# Nanobody Variants Against a Nucleotidyltransferase

The starting design was a 117-residue nanobody (VHH) that could not be placed with confidence on its target, a nucleotidyltransferase. All structures, and all gains or losses in binding, were computed rather than measured.

Target sequence: MSRTDRHRLGDILAAVEAIDQAEAVAHRHSDDGELPEVVLAAIQFHVFTIGEAVKALSAGVKDRQPGVPWSDIARMRDLIGHHYYKLDAAIVRATLGAPLDQLRTACEALLADDADQSPGTV

Starting nanobody: QLQLVESGGGLVQAGGSMRLSCAASGFIRNSIMGWHRQAPGKQRELVAKILFFVIYYDDSVKGRFTISRDNTKNTVYLQMNSLKVEDTAVYYCAAEDLSGDGWEEYWGQGTQVTVSS

Folding the sequences together gives this model.
């Protein structure tokens, strides 16, 4: 895969990590278990950032992980960026957990495969 | 204007299953689609929502109800299993259309679901 694709996968993983950190910090400082409005806004921003990186990712890279809904992830960015970006809290919360974990695993697998294909064969 | 028409309601015995359908008059791919219900003497409550691959369920229906969509038919489904008398309500399909420059909310007329003991 290209150097640009490697950078986009890294951007996705960084955004996924930022979402996890924001959620963890909010839960440690909240007695009622509700995510604060500012944390929901931060999660939505990182979902937007993930969609940007997915739109820039080459089709060849996406084809190696066909179980990931790449087109729908990119469309979620389009909805956030094109409209009044306030998705309802139920939808924002539902992006956490399994959907985010599946994306992380796919991006890690793509980077691991690329690292195993060493160009240093002599 | 998006029109929503629910179907599939009726009478079912407790423990039974039922599938509701919501046919939309237009494209729903970029809409948040959802099911709500209103039991006699109660406020309307959210049951499930779907946007793309992201799905929300109310805790009272998790594991028993499944929301799904068919974008080629512009139709949303609610599969209801292990039905309880407490599930008796009028079920409404709703759409939050996020395409275009405005936000629009659309509701169906509702379909009655009655669960007998």
């Amino acid at each position: 895969m290209s150097r640009t694709d490697r950078h986009r996968l890294g951007d996705i993983l960084a955004a996924v990590e930022a979402i996890d950190q924001a959620e963890a910090v909010a839960h440690r400082h909240s007695d009622d278990g509700e995510l604060p409005e500012v944390v929901l806004a931060a999660i939505q921003f990182h979902v937007f950032t993930i969609g940007e990186a997915v739109k820039a990712l080459s089709a060849g890279v996406k084809d190696r992980q066909p179980g990931v809904p790449w087109s729908d992830i990119a469309r979620m960015r389009d909805l956030i960026g094109h409209h009044y970006y306030k998705l309802d809290a139920a939808i924002v919360r539902a992006t956490l957990g399994a959907p985010l974990d599946q994306l992380r695993t796919a991006c890690e697998a793509l980077l691991a495969d690329d690292a195993d294909q060493s160009p240093g064969t002599v | 204007q998006l029109q929503l028409v629910e179907s599939g309601g009726g009478l079912v015995q407790a423990g039974g299953s039922m599938r509701l359908s919501c046919a939309a008059s237009g494209f729903i791919r970029n809409s948040i689609m959802g099911w709500h219900r209103q039991a006699p003497g109660k406020q309307r409550e959210l049951v499930a929502k779907i946007l793309f691959f992201v799905i929300y369920y109310d805790d009272s229906v998790k594991g028993r109800f499944t929301i799904s969509r068919d974008n080629t038919k512009n139709t949303v489904y609610l599969q209801m299993n292990s039905l309880k008398v407490e599930d008796t309500a009028v079920y409404y399909c709703a759409a939050e259309d996020l395409s275009g420059d405005g936000w629009e909310e659309y509701w169906g007329q509702g379909t009655q679901v009655t669960v007998s003991s």

Each step applied one or two substitutions to the current lead, meaning the best design up to that point, and was compared with it. Residues are numbered sequentially along each chain, without an antibody numbering scheme. All substitutions were in the nanobody, and residues of the target are identified as such.

## CDR2 and its surroundings

Step 1 introduced F52K in CDR2, and the modelled interaction became weaker. Neither the phenylalanine nor the positively charged lysine gave a reliable pose, so there were no contacts to explain the difference. The starting design was kept.

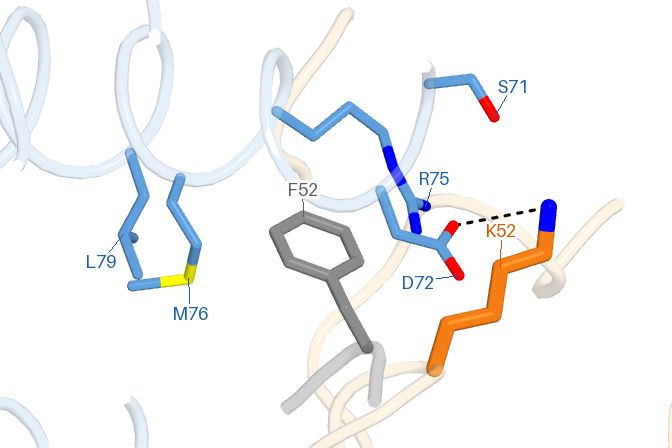
F52K, with the old side chain in gray, the new one in orange and target residues S71, D72, R75, M76 and L79 in blue. In every panel, a dashed line is a polar contact in that particular model; the discussion ignores those that don't recur across predictions.

Step 2 tried F52L, which strengthened the modelled interaction. The nanobody now took up a defined position, with L52 against D72, R75 and M76 on a target helix. Leucine is nonpolar but smaller than phenylalanine and may have fitted this surface more easily, without bringing a positive charge near target R75 as lysine would. This variant became the current lead.

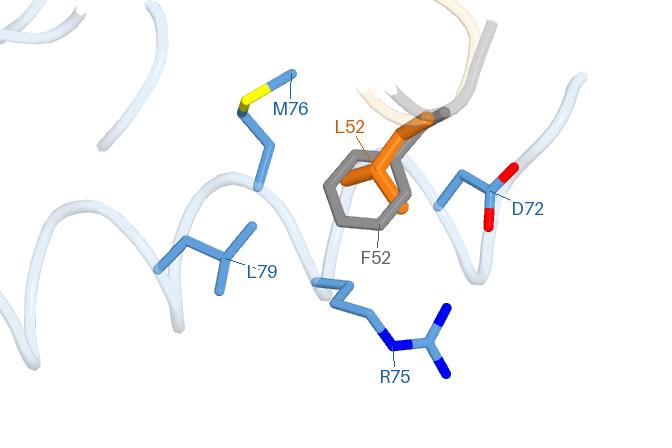
F52L beside target residues D72, R75, M76 and L79.

In step 3, K49H in CDR2 made the modelled interaction much weaker. K49 had lain against D88, in a target loop, and formed a salt bridge with it. With histidine, the complex could no longer be modelled reliably. Being shorter and mostly uncharged, histidine probably could not maintain that pairing, and K49 was retained.

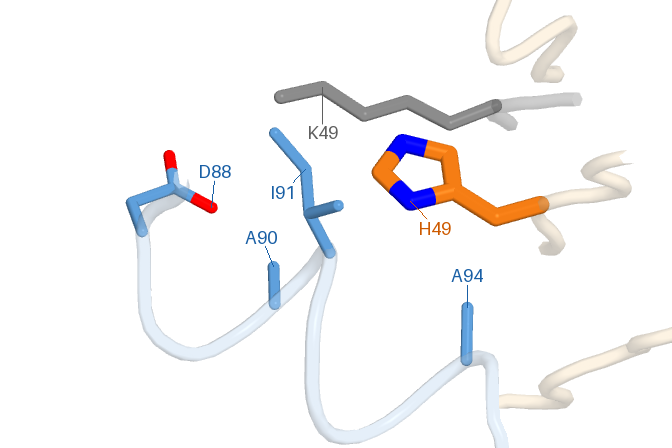
K49H with target residues D88, A90, I91 and A94.

F53L, in step 4, also weakened the modelled interaction greatly. The ring of F53 in CDR2 had spread over target P69, D72, I73 and P99, whereas the leucine variant had no dependable placement. Nonpolar character alone was apparently insufficient at this position. The current lead was unchanged.

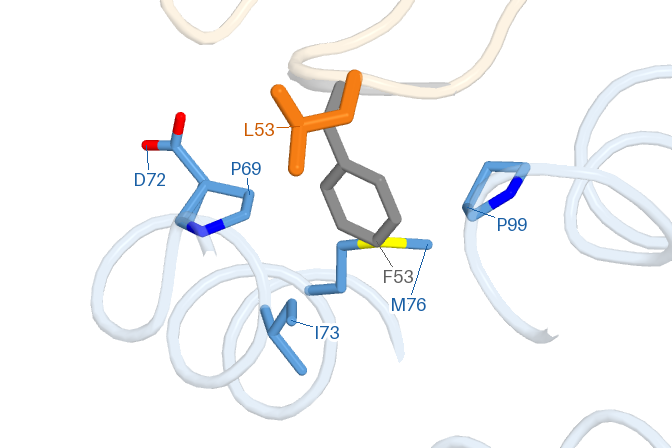
F53L among target residues P69, D72, I73, M76 and P99.

Step 5 combined V54T/W103M and gave a far weaker modelled interaction. V54 in CDR2 had rested on target M76, I91, A94 and T95, and W103 in CDR3 on target L87, but the new variant's pose was uncertain. Threonine brought a hydroxyl to a largely nonpolar patch, and methionine lacked the broad ring of tryptophan. Either could have been responsible, and both were discarded.

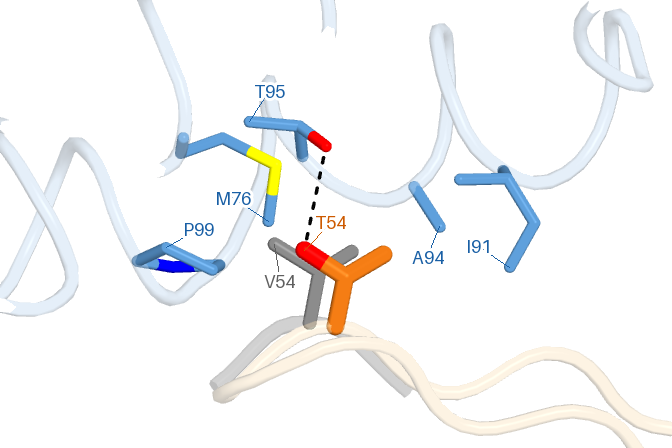
V54T with target residues M76, I91, A94, T95 and P99.

With Y56K in step 6, the modelled interaction weakened sharply. Y56 in CDR2 had covered target A90, and its replacement left no well-defined complex. A flexible, charged lysine was probably a poor stand-in for a flat ring over this small nonpolar residue, and the tyrosine stayed.

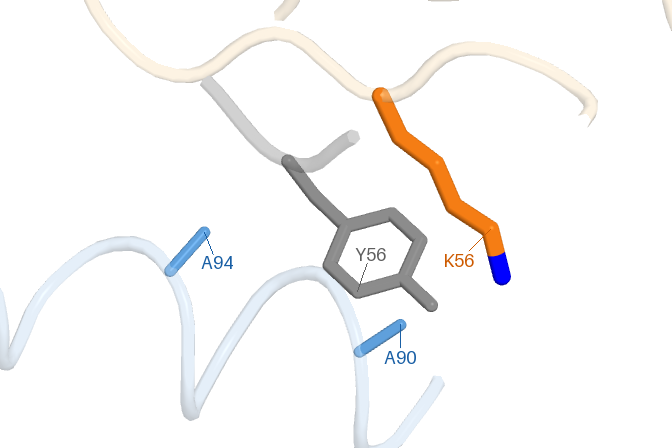
Y56K near target residues A90 and A94.

## CDR1 and CDR2 along the target helices

Step 7 introduced N30D/F53S, and the modelled interaction grew stronger. In CDR1, D30 preserved the asparagine's contact with target L79 and added a salt bridge to target R75. In CDR2, S53 gave up the ring's contacts with target I73 and P99, but stayed against target P69 and D72 and formed a hydrogen bond to the latter.

That bond, which a leucine side chain cannot make, may explain why serine was accommodated where leucine had not been. The gain could not be assigned to either substitution alone, and both passed into the current lead.

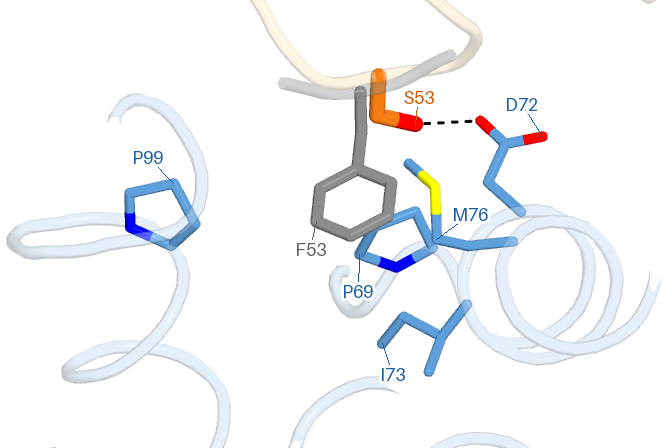
F53S with target residues P69, D72, I73, M76 and P99.

In step 8, S53F/Y56E left the modelled interaction much weaker and was not adopted. F53 reached target P69, D72, I73, M76, T95 and P99 but lacked the serine's hydrogen bond, while E56 only grazed target A90. Nanobody R29 gained a hydrogen bond to the backbone of target S71, and nanobody E96 was no longer near the like charge of target D88. However, nanobody K49 lost its packing against target D88, as did nanobody L98 against target L79, suggesting a shift across the interface.

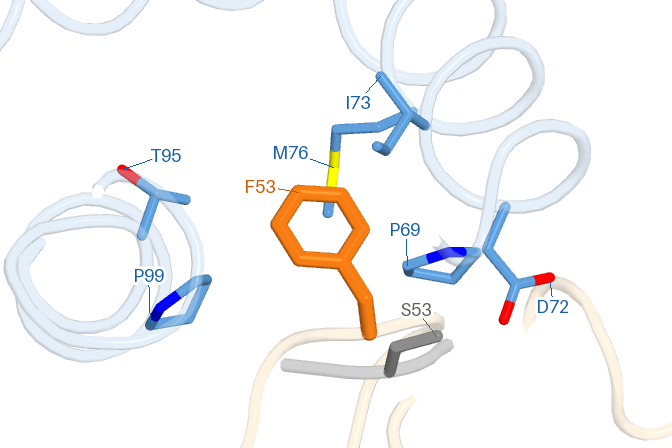
S53F with target residues P69, D72, I73, M76, T95 and P99.

## The target loop around K86 and D88

Step 9 placed E96R/G100D in CDR3, and the modelled interaction was essentially unchanged. E96 had sat close to the likewise negative target D88, whereas R96 hydrogen-bonded to the backbone of target K86. The backbone hydrogen bond at nanobody position 100 moved from target H82 to K86. Nanobody W103 gained contact with target Y85, while nanobody L98 lost contact with target H83. These changes may have offset one another, and the pair was not carried forward.

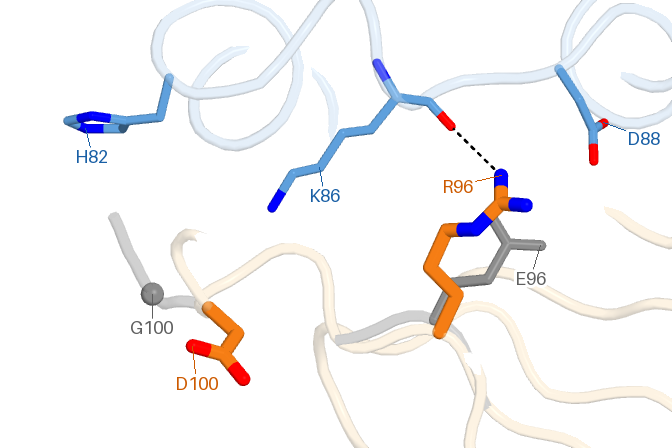
E96R/G100D beside target residues H82, K86 and D88.

A much weaker modelled interaction followed K49Y in step 10. Lysine's salt bridge to target D88 was unavailable to the bulky, neutral tyrosine, and no reliable pose emerged. Together with the histidine result, this suggested a need for a positive charge on a long side chain. K49 again remained.

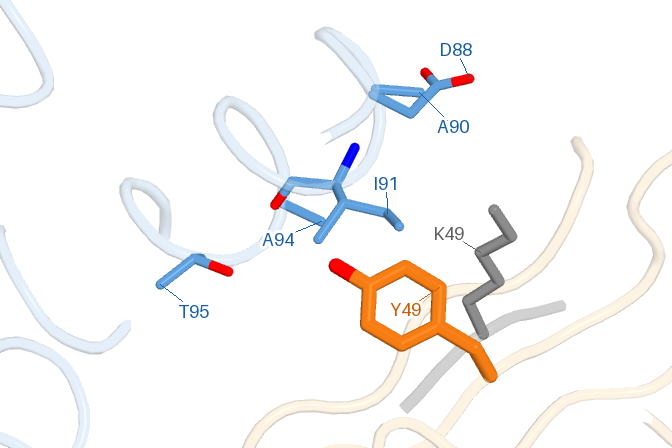
K49Y with target residues D88, A90, I91, A94 and T95.

## The helical surface around target I91

Step 11 tested V54I/E96L, which weakened the modelled interaction. I54 kept the valine's contacts with target I91, A94 and T95 but exchanged target M76 for P99. L96 removed the negative charge near target D88 without making a stable contact of its own. The larger residue at position 54 may have fitted less well, although the two effects were not separated. Neither was kept.

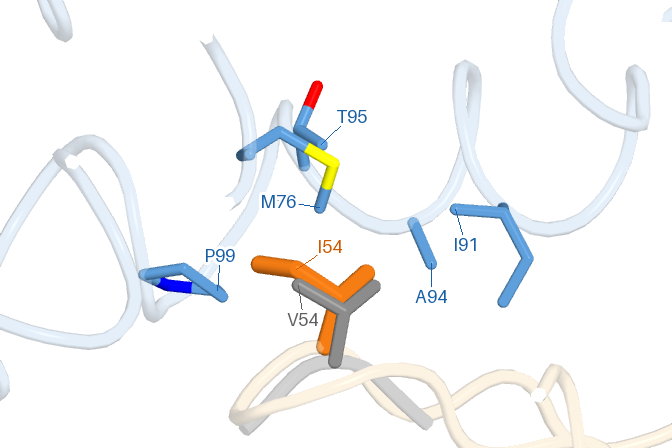
V54I among target residues M76, I91, A94, T95 and P99.

The modelled interaction held about steady with I50V in step 12. Both isoleucine and valine at this CDR2 position only brushed target I91, so shortening the side chain probably removed little from the interface. The current lead retained I50.

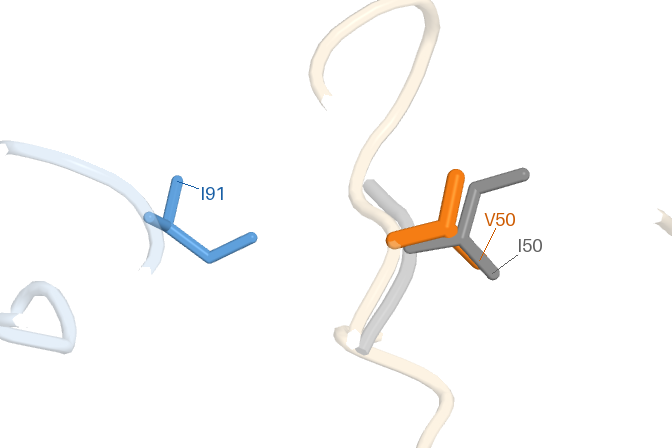
I50V next to target residue I91.

In step 13, I32Y/I55M made the modelled interaction far weaker. I32 in CDR1 had pressed against target I91, while I55 in CDR2 had scarcely reached target A94. The variant could not be positioned reliably and was set aside. Crowding by the larger tyrosine was a plausible cause, but a contribution from methionine could not be excluded.

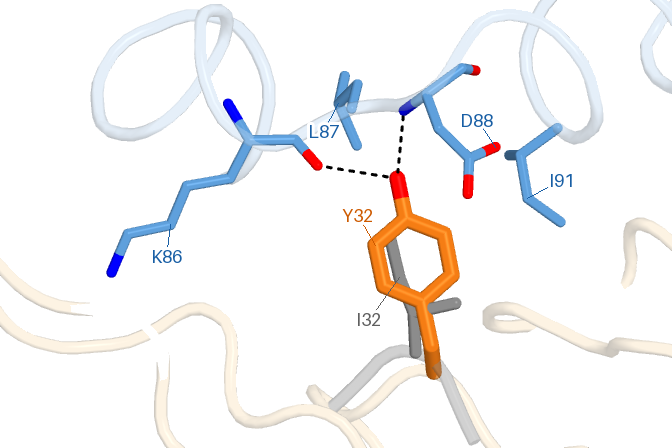
I32Y with target residues K86, L87, D88 and I91.

## The target surface from D72 to H83

Step 14 restored phenylalanine with L52F, and the modelled interaction got weaker. F52 met the same target residues as leucine did in the current lead: D72, R75, M76 and L79. Its neighbours fared less well, as nanobody S53 lost its packing against target D72 and nanobody V54 lost contact with target M76. The larger ring may have held CDR2 slightly off the helix, consistent with step 2. L52 was kept.

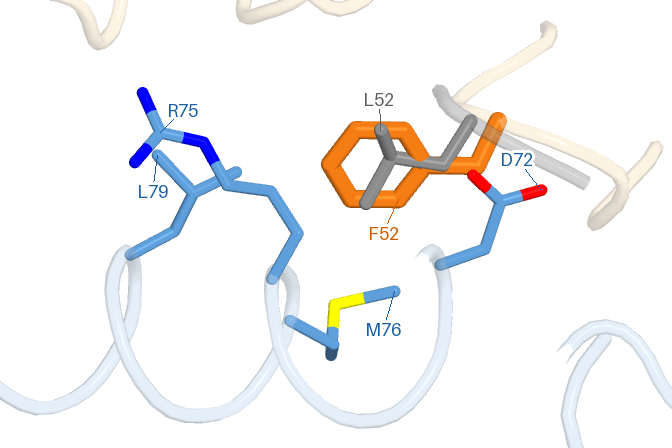
L52F beside target residues D72, R75, M76 and L79.

R29Q/L98P, in step 15, produced a stronger modelled interaction. R29 in CDR1 had placed a positive charge near target R75, whereas the neutral Q29 made no consistent contact. In CDR3, P98 maintained the leucine's packing against target L79 and H83, although a backbone hydrogen bond to H83 disappeared. Relief of charge repulsion, stiffening of the loop by proline, or both could have accounted for the gain. The double variant became the current lead.

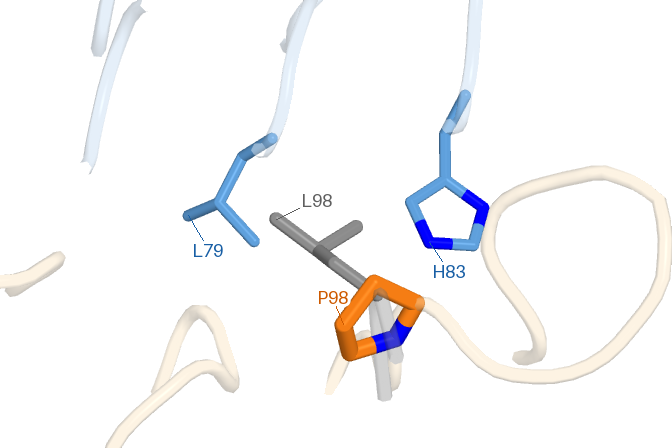
L98P with target residues L79 and H83.

Step 16 applied S53F/I55T, and the modelled interaction became much weaker. F53 added contacts with target I73 and P99 at the expense of the hydrogen bond to target D72. T55, like isoleucine, hardly reached target A94, and nanobody S99 gained a backbone hydrogen bond to target H83. Loss of the serine's bond may have mattered, but the contacts did not clearly explain so large a drop. The pair was rejected.

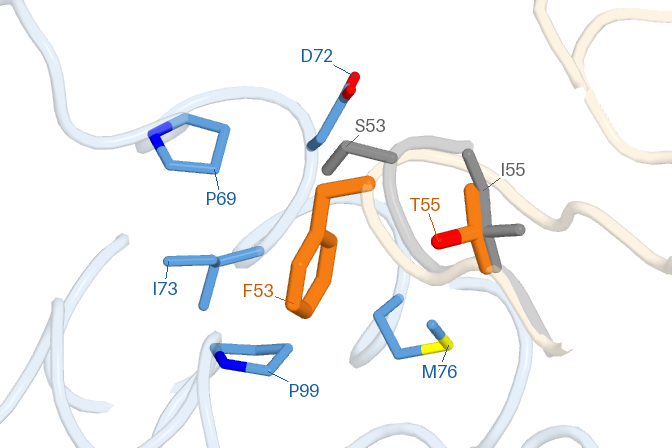
S53F/I55T with target residues P69, D72, I73, M76 and P99.

## CDR2 against target M76, A90 and I91

In step 17, L51V greatly weakened the modelled interaction. L51 had spanned target M76 and L79 on one helix and target I91 on another, while the valine variant had no trustworthy pose. Valine is also nonpolar, but it is shorter and branches nearer the backbone, so it probably could not fill the same space. Leucine stayed.

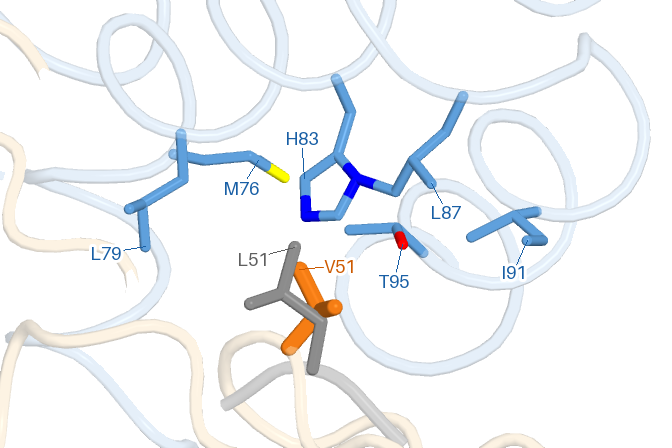
L51V among target residues M76, L79, H83, L87, I91 and T95.

Step 18 tried Y56I, giving a far weaker modelled interaction. Isoleucine touched target I91 and A94 as well as A90, nanobody Q29 met target R75, and nanobody W103 hydrogen-bonded to the backbone of target K86. Against these gains, packing was lost between nanobody K49 and target D88, and between nanobody V54 and target T95. The new contacts may have come at the cost of how the rest of CDR2 was seated. Y56 was retained.

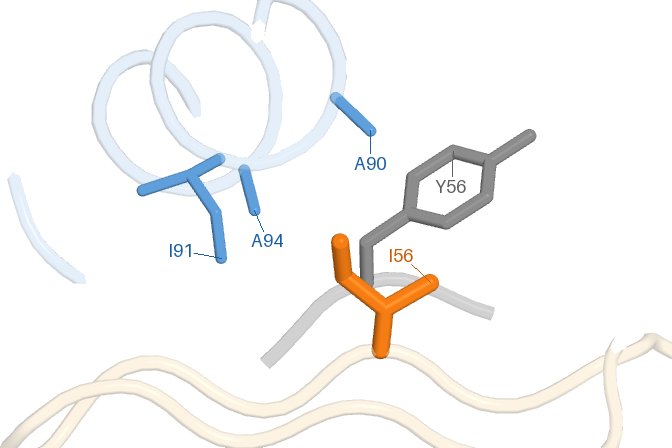
Y56I near target residues A90, I91 and A94.

With S53F/Y56D in step 19, the modelled interaction was again much weaker. F53 lay against target P69, D72, I73, M76 and P99 without the serine's hydrogen bond, and nanobody Q29 gained contact with target R75. D56 only skimmed target A90 and A94. Losing the tyrosine ring was a likely contributor, given steps 6 and 18, though it was not isolated here. The current lead stood.

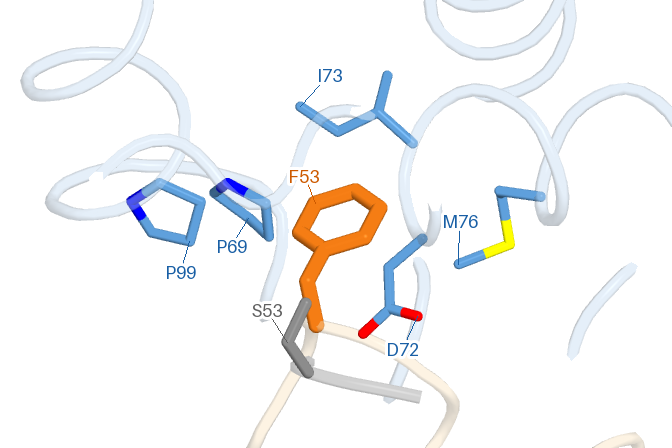
S53F with target residues P69, D72, I73, M76 and P99.

## The interface as a whole

The best design overall came from step 15 and differed from the start by R29Q/N30D/F52L/F53S/L98P. Its modelled interaction was far stronger than that of the starting design, and its interface was predicted with moderate confidence.

Final nanobody: QLQLVESGGGLVQAGGSMRLSCAASGFIQDSIMGWHRQAPGKQRELVAKILLSVIYYDDSVKGRFTISRDNTKNTVYLQMNSLKVEDTAVYYCAAEDPSGDGWEEYWGQGTQVTVSS

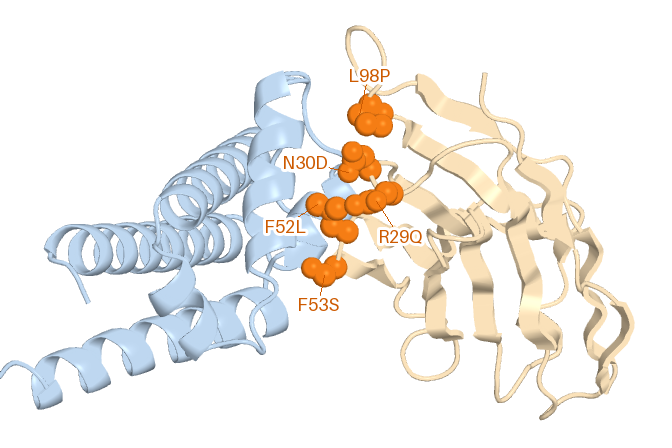
The whole final complex, with the target in pale blue, the nanobody in pale orange and the side chains that differ from the start as orange spheres.

The predictions favored an interface carried mainly by CDR2, where single substitutions gave the clearest evidence. They favored a long, positive side chain at nanobody position 49 to pair with target D88, leucine at 51 to reach target M76, L79 and I91, and leucine at 52 against target D72, R75 and M76. Tyrosine at 56, over target A90, was preferred to both lysine and isoleucine, whereas position 50 accepted isoleucine or valine.

Preferences drawn from paired substitutions were less certain. Near target R75, the predictions favored an acidic residue at nanobody position 30 and a neutral one at 29. They also favored a small hydrogen-bonding serine at 53 beside target D72, and proline at 98 against target L79 and H83. Nanobody I32, V54 and W103 supplied nonpolar contacts with target I91, with A94 and T95, and with L87, respectively. Nanobody D101, which was never varied, lay against target Y85 and made a backbone hydrogen bond to it. Nanobody E96 remained near the like charge of target D88, but neither pair that replaced it improved predicted binding.

The changes to avoid, on these predictions, were removing the positive charge at nanobody position 49, shortening the leucine at 51, placing phenylalanine or lysine at 52 or leucine at 53, and giving up the ring at 56. Overall, the predictions favored side chains matched to the target in size, shape and charge over those that merely touched more of it.